# Substitutions in a minibinder against a bacterial anti-sigma factor antagonist

Target, the anti-sigma factor antagonist: MFNTMRIEIEAPTSAGQAVIQLHGKLDANTTMIVEQTLLSEIAAGQKHLVIDCANMDFISSAGLKALIMAIKKTKVFGGTITLVALQKNVKDVLDMSGLLPLFIIQDTRAGTAK

Starting binder: MSKKKEIDKEFDDAEEEVQSNKGKAKIFFELPIGGKIIKIELTIKSESPEEAIKLIERQRKLFKKALN

The two are predicted to dock like this:
């Protein structure tokens, strides 16, 4: 079966942050879609993004580029990116790549501020 | 109908849907990427249909540009 990229975008409320949920694999086939989605929301003024990674089961080097481009753009606007519920294999890749310190890391969305 | 017109139809339907469904809609379409067809499902969630429409329009512009 071919890959389906599922992206859920929750617009922020007055008390919350924009949330983008990624489902599937973040790899060479999907990284352009994900990168452009993240950059578009940041450019629209979403300075503080939450990326829900609970259903993202794989990340390649191409996928790391999307996260790097997003964090570079958020820094221009003085914002943050929070990565929530990273699966172990994905978190290990980010750790080995030296990228974890650039993000706020949380196990669940329940820990996000209102 | 061209690929861009097909996308416009799906996004137009989503804009109608968010107005009747509390700012929620799903959009299904396909993009040719790297010689493959990637099936895309976007779920839009907002408590404000006005904000949902703005979000949908940003995504429409992005995906129509991806077809160029």

All structures and outcomes here were computed rather than measured, so every statement about binding is a prediction.

## 1. Leu31Tyr and Ala66Phe

The binder substitutions Leu31Tyr, in strand 1, and Ala66Phe, in helix 2, were predicted to be neutral together. Tyr31 kept the leucine's packing against target Ile33 and added a hydrogen bond to the backbone of target Asn29. Where alanine had only grazed target Met32, Phe66 lay against it and target Ile33. Binder Ile33 lost its own contact with that isoleucine, perhaps offsetting these gains. The starting sequence was retained.

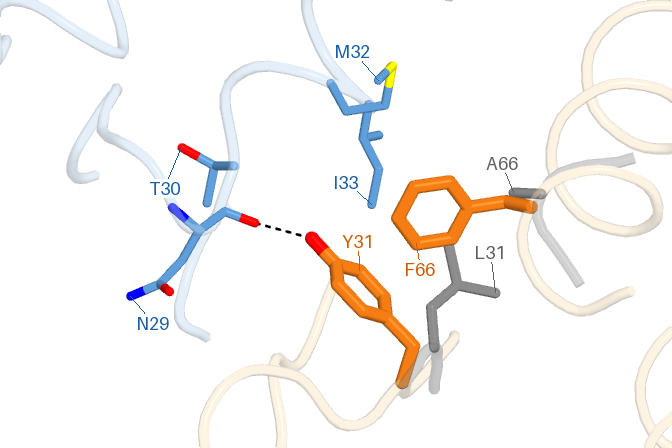
Leu31Tyr and Ala66Phe near target Asn29, Met32 and Ile33, with old side chains gray, new ones orange and target residues blue. Throughout, dashed lines are the polar contacts of just the one model drawn; only those that persist from model to model count as bonds in the text.

## 2. Ile40Trp and Leu42Arg

Ile40Trp with Leu42Arg, both in strand 2, was predicted to be severely damaging. The isoleucine had rested on target Met5 and Ile33, and the leucine on target Ile7. The mutant could not be placed reliably on the target. A bulky ring, a charge or both probably suited this hydrophobic surface poorly.

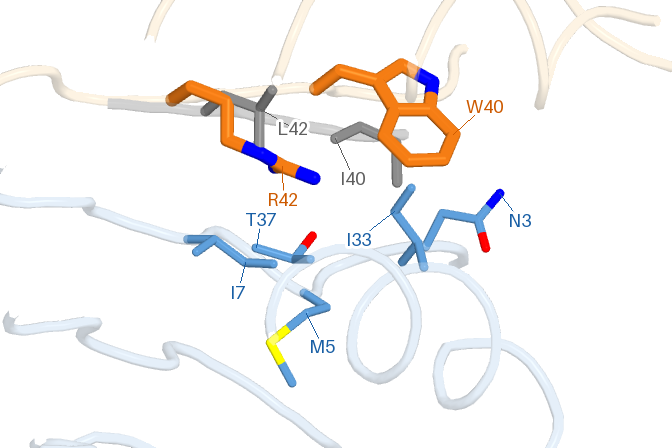
Ile40Trp and Leu42Arg beside target Met5, Ile7 and Ile33.

## 3. Leu31Glu and Glu41Lys

The calculation strongly disfavored Leu31Glu with Glu41Lys, and no dependable complex emerged. Leu31 had covered target Ile33, while binder Glu41, in strand 2, had formed a salt bridge with target Arg6. Either placing a carboxylate by a hydrophobic residue or setting lysine against arginine could have been responsible.

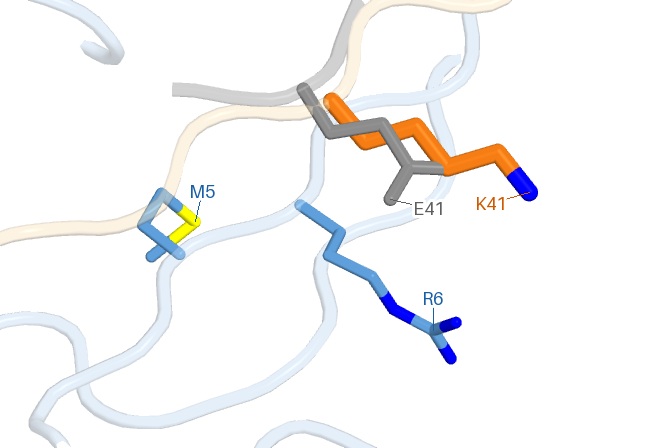
Glu41Lys beside target Met5 and Arg6.

## 4. Glu41Asp and Thr43Val

The mutant carrying Glu41Asp and Thr43Val was expected to be a stronger binder, and it became the best design so far. Asp41 preserved the salt bridge to target Arg6 and the backbone hydrogen bonds to target Met5 and Ile7. Val43 kept the threonine's backbone bonds to target Ile7 and Ile9, and extended its packing from target Glu8 to Arg6. Valine favors strands and can lie against the aliphatic stems of charged side chains, which may have helped, although neither substitution was tested alone.

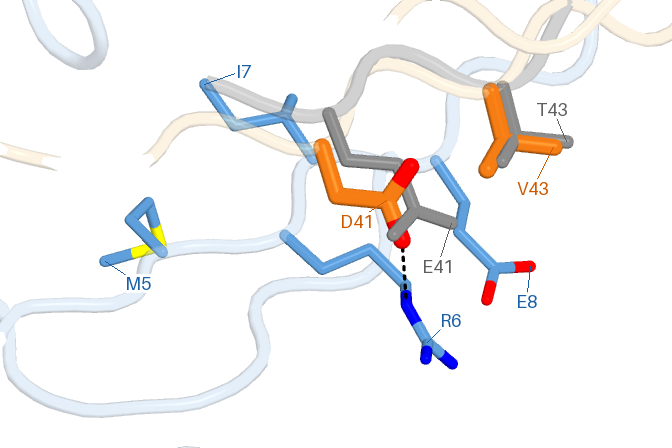
Glu41Asp and Thr43Val opposite target Met5, Arg6, Ile7 and Glu8.

## 5. Ile38Thr and Lys45Glu

Ile38Thr and Lys45Glu, both in strand 2, were predicted to be highly deleterious, leaving the binding mode uncertain. Ile38 had packed against target Asn3 and Asn29. Lys45 had made a salt bridge with target Glu8 and lain against Glu10, so a glutamate there would probably be repelled.

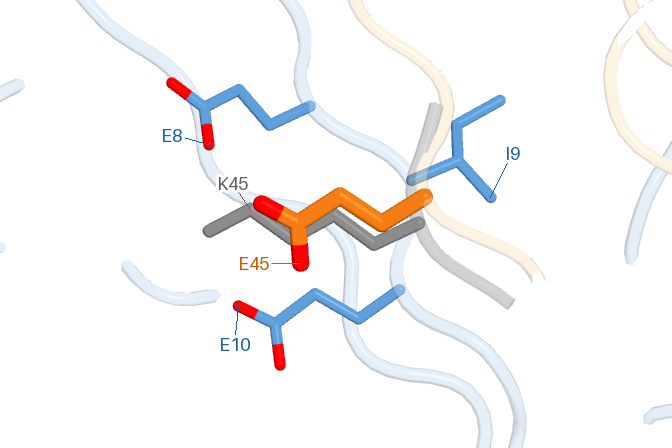
Lys45Glu facing target Glu8, Ile9 and Glu10.

## 6. Ile40Ala and Lys45Gln

With Ile40Ala and Lys45Gln, the design was expected to be a much weaker binder, and its position on the target was unresolved. Alanine offered less surface for target Met5, and glutamine could not replace the salt bridge to target Glu8. Avoiding repulsion was thus insufficient in this mutant, though either loss might explain the result.

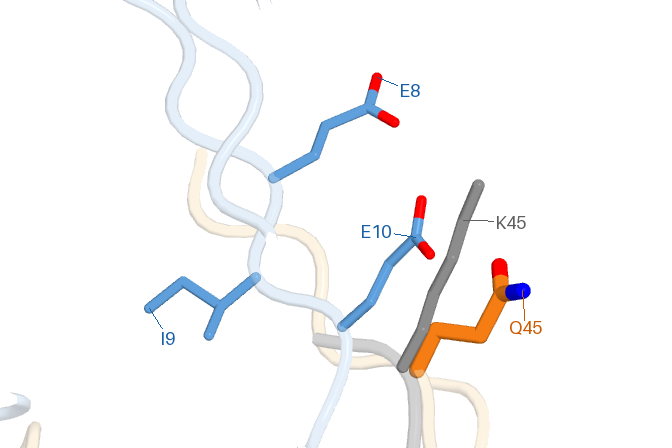
Lys45Gln facing target Glu8, Ile9 and Glu10.

## 7. Ile33Gln and Val43Asn

Ile33Gln, in strand 1, with Val43Asn was strongly disfavored by the calculation. Residue 33 remained marginally in contact with target Asn29. Asn43 kept the backbone pairing and hydrogen-bonded to target Glu8, but it no longer packed on target Arg6, and binder Lys45 lost its salt bridge. Asparagine, a poor strand former, may have competed with the lysine for Glu8.

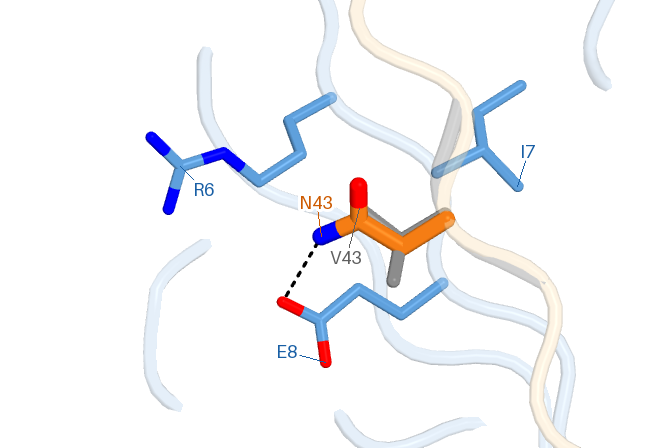
Val43Asn opposite target Arg6, Ile7 and Glu8.

## 8. Ile44Phe and Leu55Tyr

Ile44Phe, in strand 2, and Leu55Tyr, in helix 2, were predicted to be very damaging. Phe44, like the isoleucine, scarcely reached target Ile9. Tyr55 left the leucine's place on Ile9 for target Ala11 and Pro12. Further along the strand, backbone hydrogen bonds to target Asn3 and Met5 disappeared, suggesting that the added bulk disturbed the pairing.

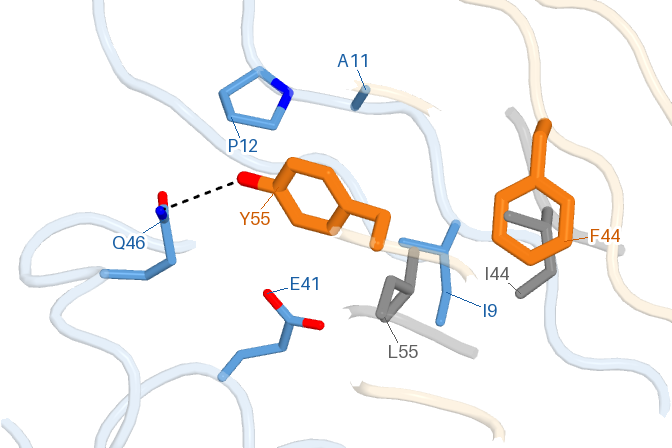
Ile44Phe and Leu55Tyr near target Ile9, Ala11 and Pro12.

## 9. Ile33Val and Val43Thr

Combining Ile33Val with Val43Thr gave a mutant expected to be a weaker binder. Val33 only skimmed the target, as the isoleucine had. The restored threonine kept its backbone bonds but lost the packing against target Arg6. This was consistent with a preference for valine at position 43, although Val33 could also have contributed.

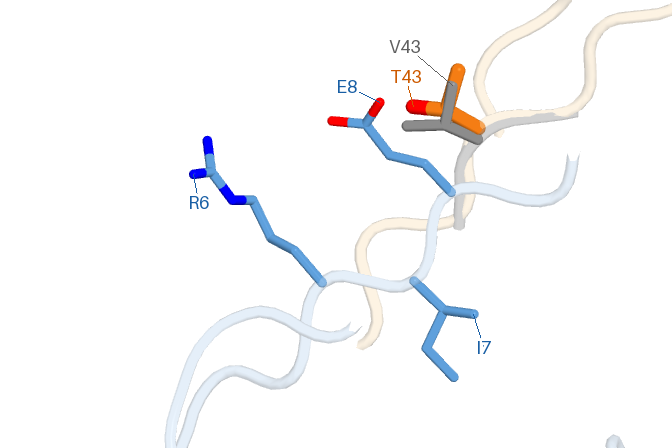
Val43Thr opposite target Arg6, Ile7 and Glu8.

## 10. Ile38Leu and Phe63Leu

Ile38Leu with Phe63Leu, in helix 2, was predicted to be tolerated, without displacing the best design so far. Leu38 stayed against target Asn3 and exchanged target Asn29 for Thr30. Leu63 covered target Ile33 as phenylalanine had, so an aromatic ring appeared dispensable there.

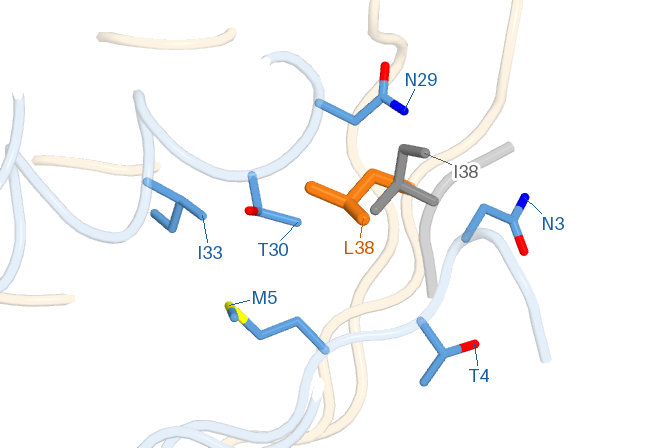
Ile38Leu among target Asn3, Asn29 and Thr30.

## 11. Ile40Leu and Leu55Val

The calculation was essentially indifferent to Ile40Leu with Leu55Val, and neither was kept. Residue 40 shifted from target Met5 to Ile7. Val55 held on to target Ile9 and also reached Ala11, while binder Phe63 lost contact with target Ile33. These aliphatic replacements seemed to redistribute the packing without improving it.

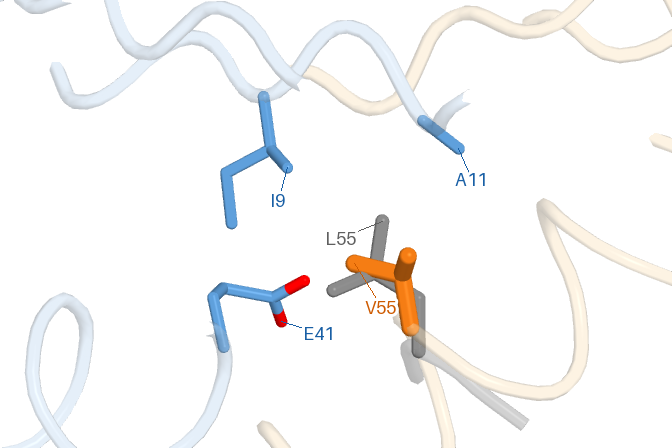
Leu55Val near target Ile9 and Ala11.

## 12. Ile33Asn and Leu42Gly

Ile33Asn with Leu42Gly was predicted to be severely deleterious and yielded no trustworthy arrangement of the chains. Binder Ile33 had made little contact, whereas Leu42 had packed against target Ile7 and Ile9. Glycine removes that hydrophobic side chain and loosens a strand, making it the likelier cause.

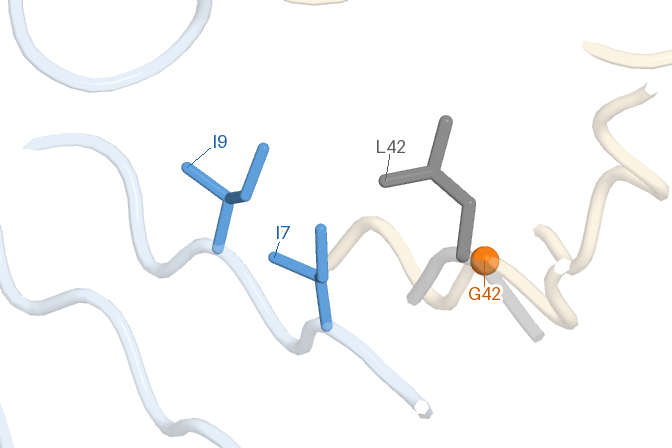
Leu42Gly beside target Ile7 and Ile9.

## 13. Lys39Ile

Lys39Ile, alone in strand 2, was disfavored by the calculation. Isoleucine retained the backbone bonds to target Asn3 and Met5 and the packing on Thr4, and it added contact with target Phe2. However, binder Val43 lost contact with target Arg6, and binder Gln59 lost its hydrogen bond to target Thr37. Those distant losses may have outweighed the local gain.

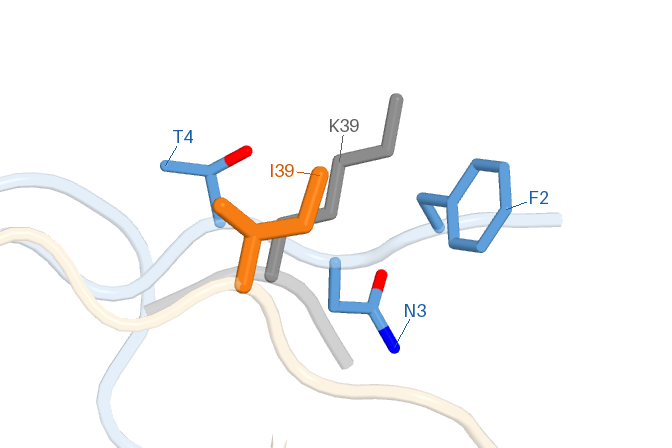
Lys39Ile beside target Phe2, Asn3 and Thr4.

## 14. Leu62Val

Leu62Val, in helix 2, was predicted to be advantageous and was carried forward. Leucine had packed against target Gln36, whereas valine met both Gln36 and target Ile33. The shorter, branched side chain probably fitted more snugly against the target's helix. Binder Lys39 also gained a hydrogen bond between backbone and target Thr4.

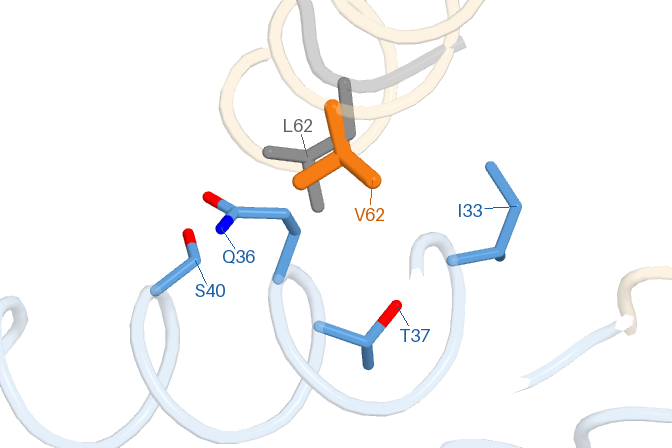
Leu62Val against target Ile33, Gln36, Thr37 and Ser40.

## 15. Ile7Leu and Ser46Gln

The calculation favored Ile7Leu with Ser46Gln, and this mutant became the best design so far. Binder residue 7, in helix 1, made no consistent target contact in either form. In the loop after strand 2, Ser46 had only brushed target Ala11, but the longer Gln46 hydrogen-bonded to the backbone of target Ile9 and Glu10. Binder Glu47 also settled against Ala11. Glutamine was the more plausible source of the gain, although an indirect effect of Leu7 could not be excluded.

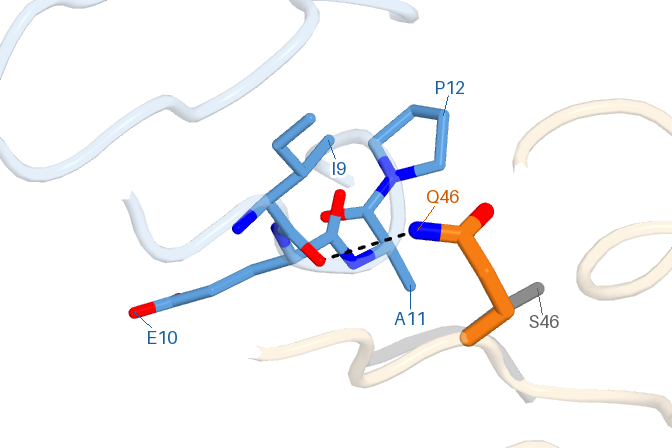
Ser46Gln near target Ile9, Glu10, Ala11 and Pro12.

## 16. Arg58Phe and Lys65Glu

Arg58Phe and Lys65Glu, both in helix 2, were predicted to be deleterious. Phe58 kept the arginine's packing against target Ala44 but gave up its salt bridge to target Glu41. Residue 65 hardly met target Gln36 with either charge, so the missing salt bridge was the simpler explanation.

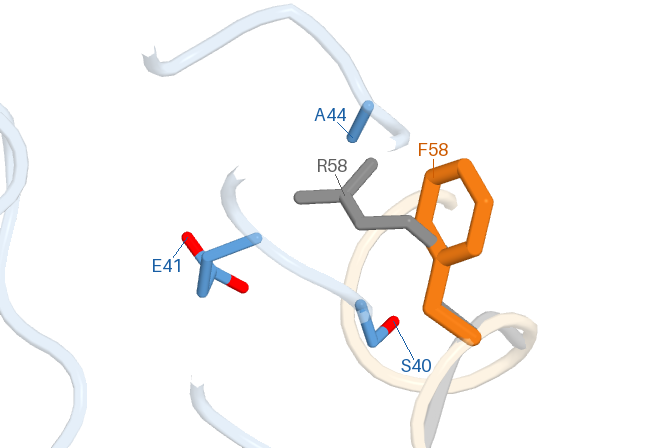
Arg58Phe near target Ser40, Glu41 and Ala44.

## 17. Ile40Leu and Gln46His

The mutant with Ile40Leu and Gln46His was expected to be a far weaker binder. Leu40 packed against target Met5 and Ile33, which the isoleucine by then only grazed. His46 rested on target Ala11 but lost the glutamine's hydrogen bonds to the target backbone. Because Leu40 had been tolerated in mutant 11, albeit in another background, histidine was the likelier cause.

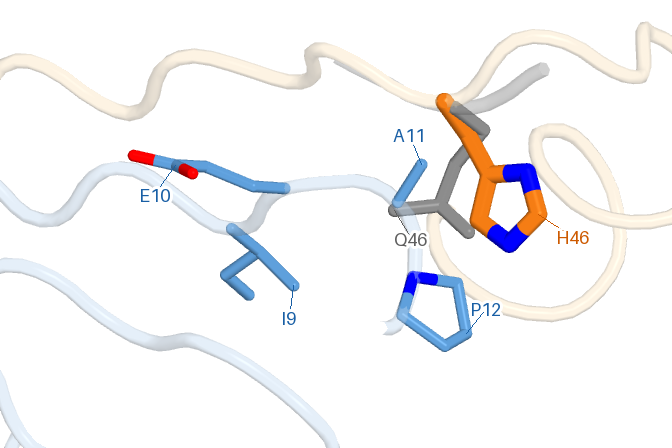
Gln46His near target Ile9, Glu10, Ala11 and Pro12.

## The final design and the target's preferences

Mutant 15 was the best design overall: MSKKKELDKEFDDAEEEVQSNKGKAKIFFELPIGGKIIKIDLVIKQESPEEAIKLIERQRKVFKKALN

It carried Ile7Leu, Glu41Asp, Thr43Val, Ser46Gln and Leu62Val, and was expected, with a confidently modelled interface, to be a much stronger binder than the starting design.

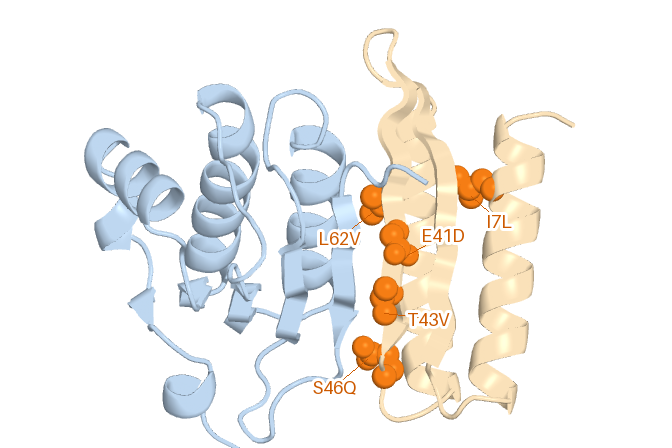
The final complex, with the target pale blue, the binder pale orange and side chains that differ from the start as orange spheres.

The predictions favored a binder strand paired with target residues 5 to 11 through the backbone of binder positions 39, 41, 43 and 45. Along it, they favored lysine at 39, an acidic residue at 41 beside target Arg6, valine at 43, and lysine at 45 facing target Glu8. Glutamine at 46 secured the end of the strand to the target backbone.

The hydrophobic surface formed by target Met5, Ile7, Ile9 and Ile33 was best matched by medium-sized aliphatic residues at binder positions 40, 42 and 55, hydrophobic residues at 31 and 63, and valine at 62. Arginine at 58 complemented target Glu41.

Most substitutions were tested in pairs, so individual assignments remained tentative. Within that limit, the predictions argued against reversing the charge at 41, removing the positive charge at 45 or 58, placing large rings at 40, 44 or 55, shrinking or charging the hydrophobic side chains at 40 and 42, and using a polar residue at 43 or histidine at 46.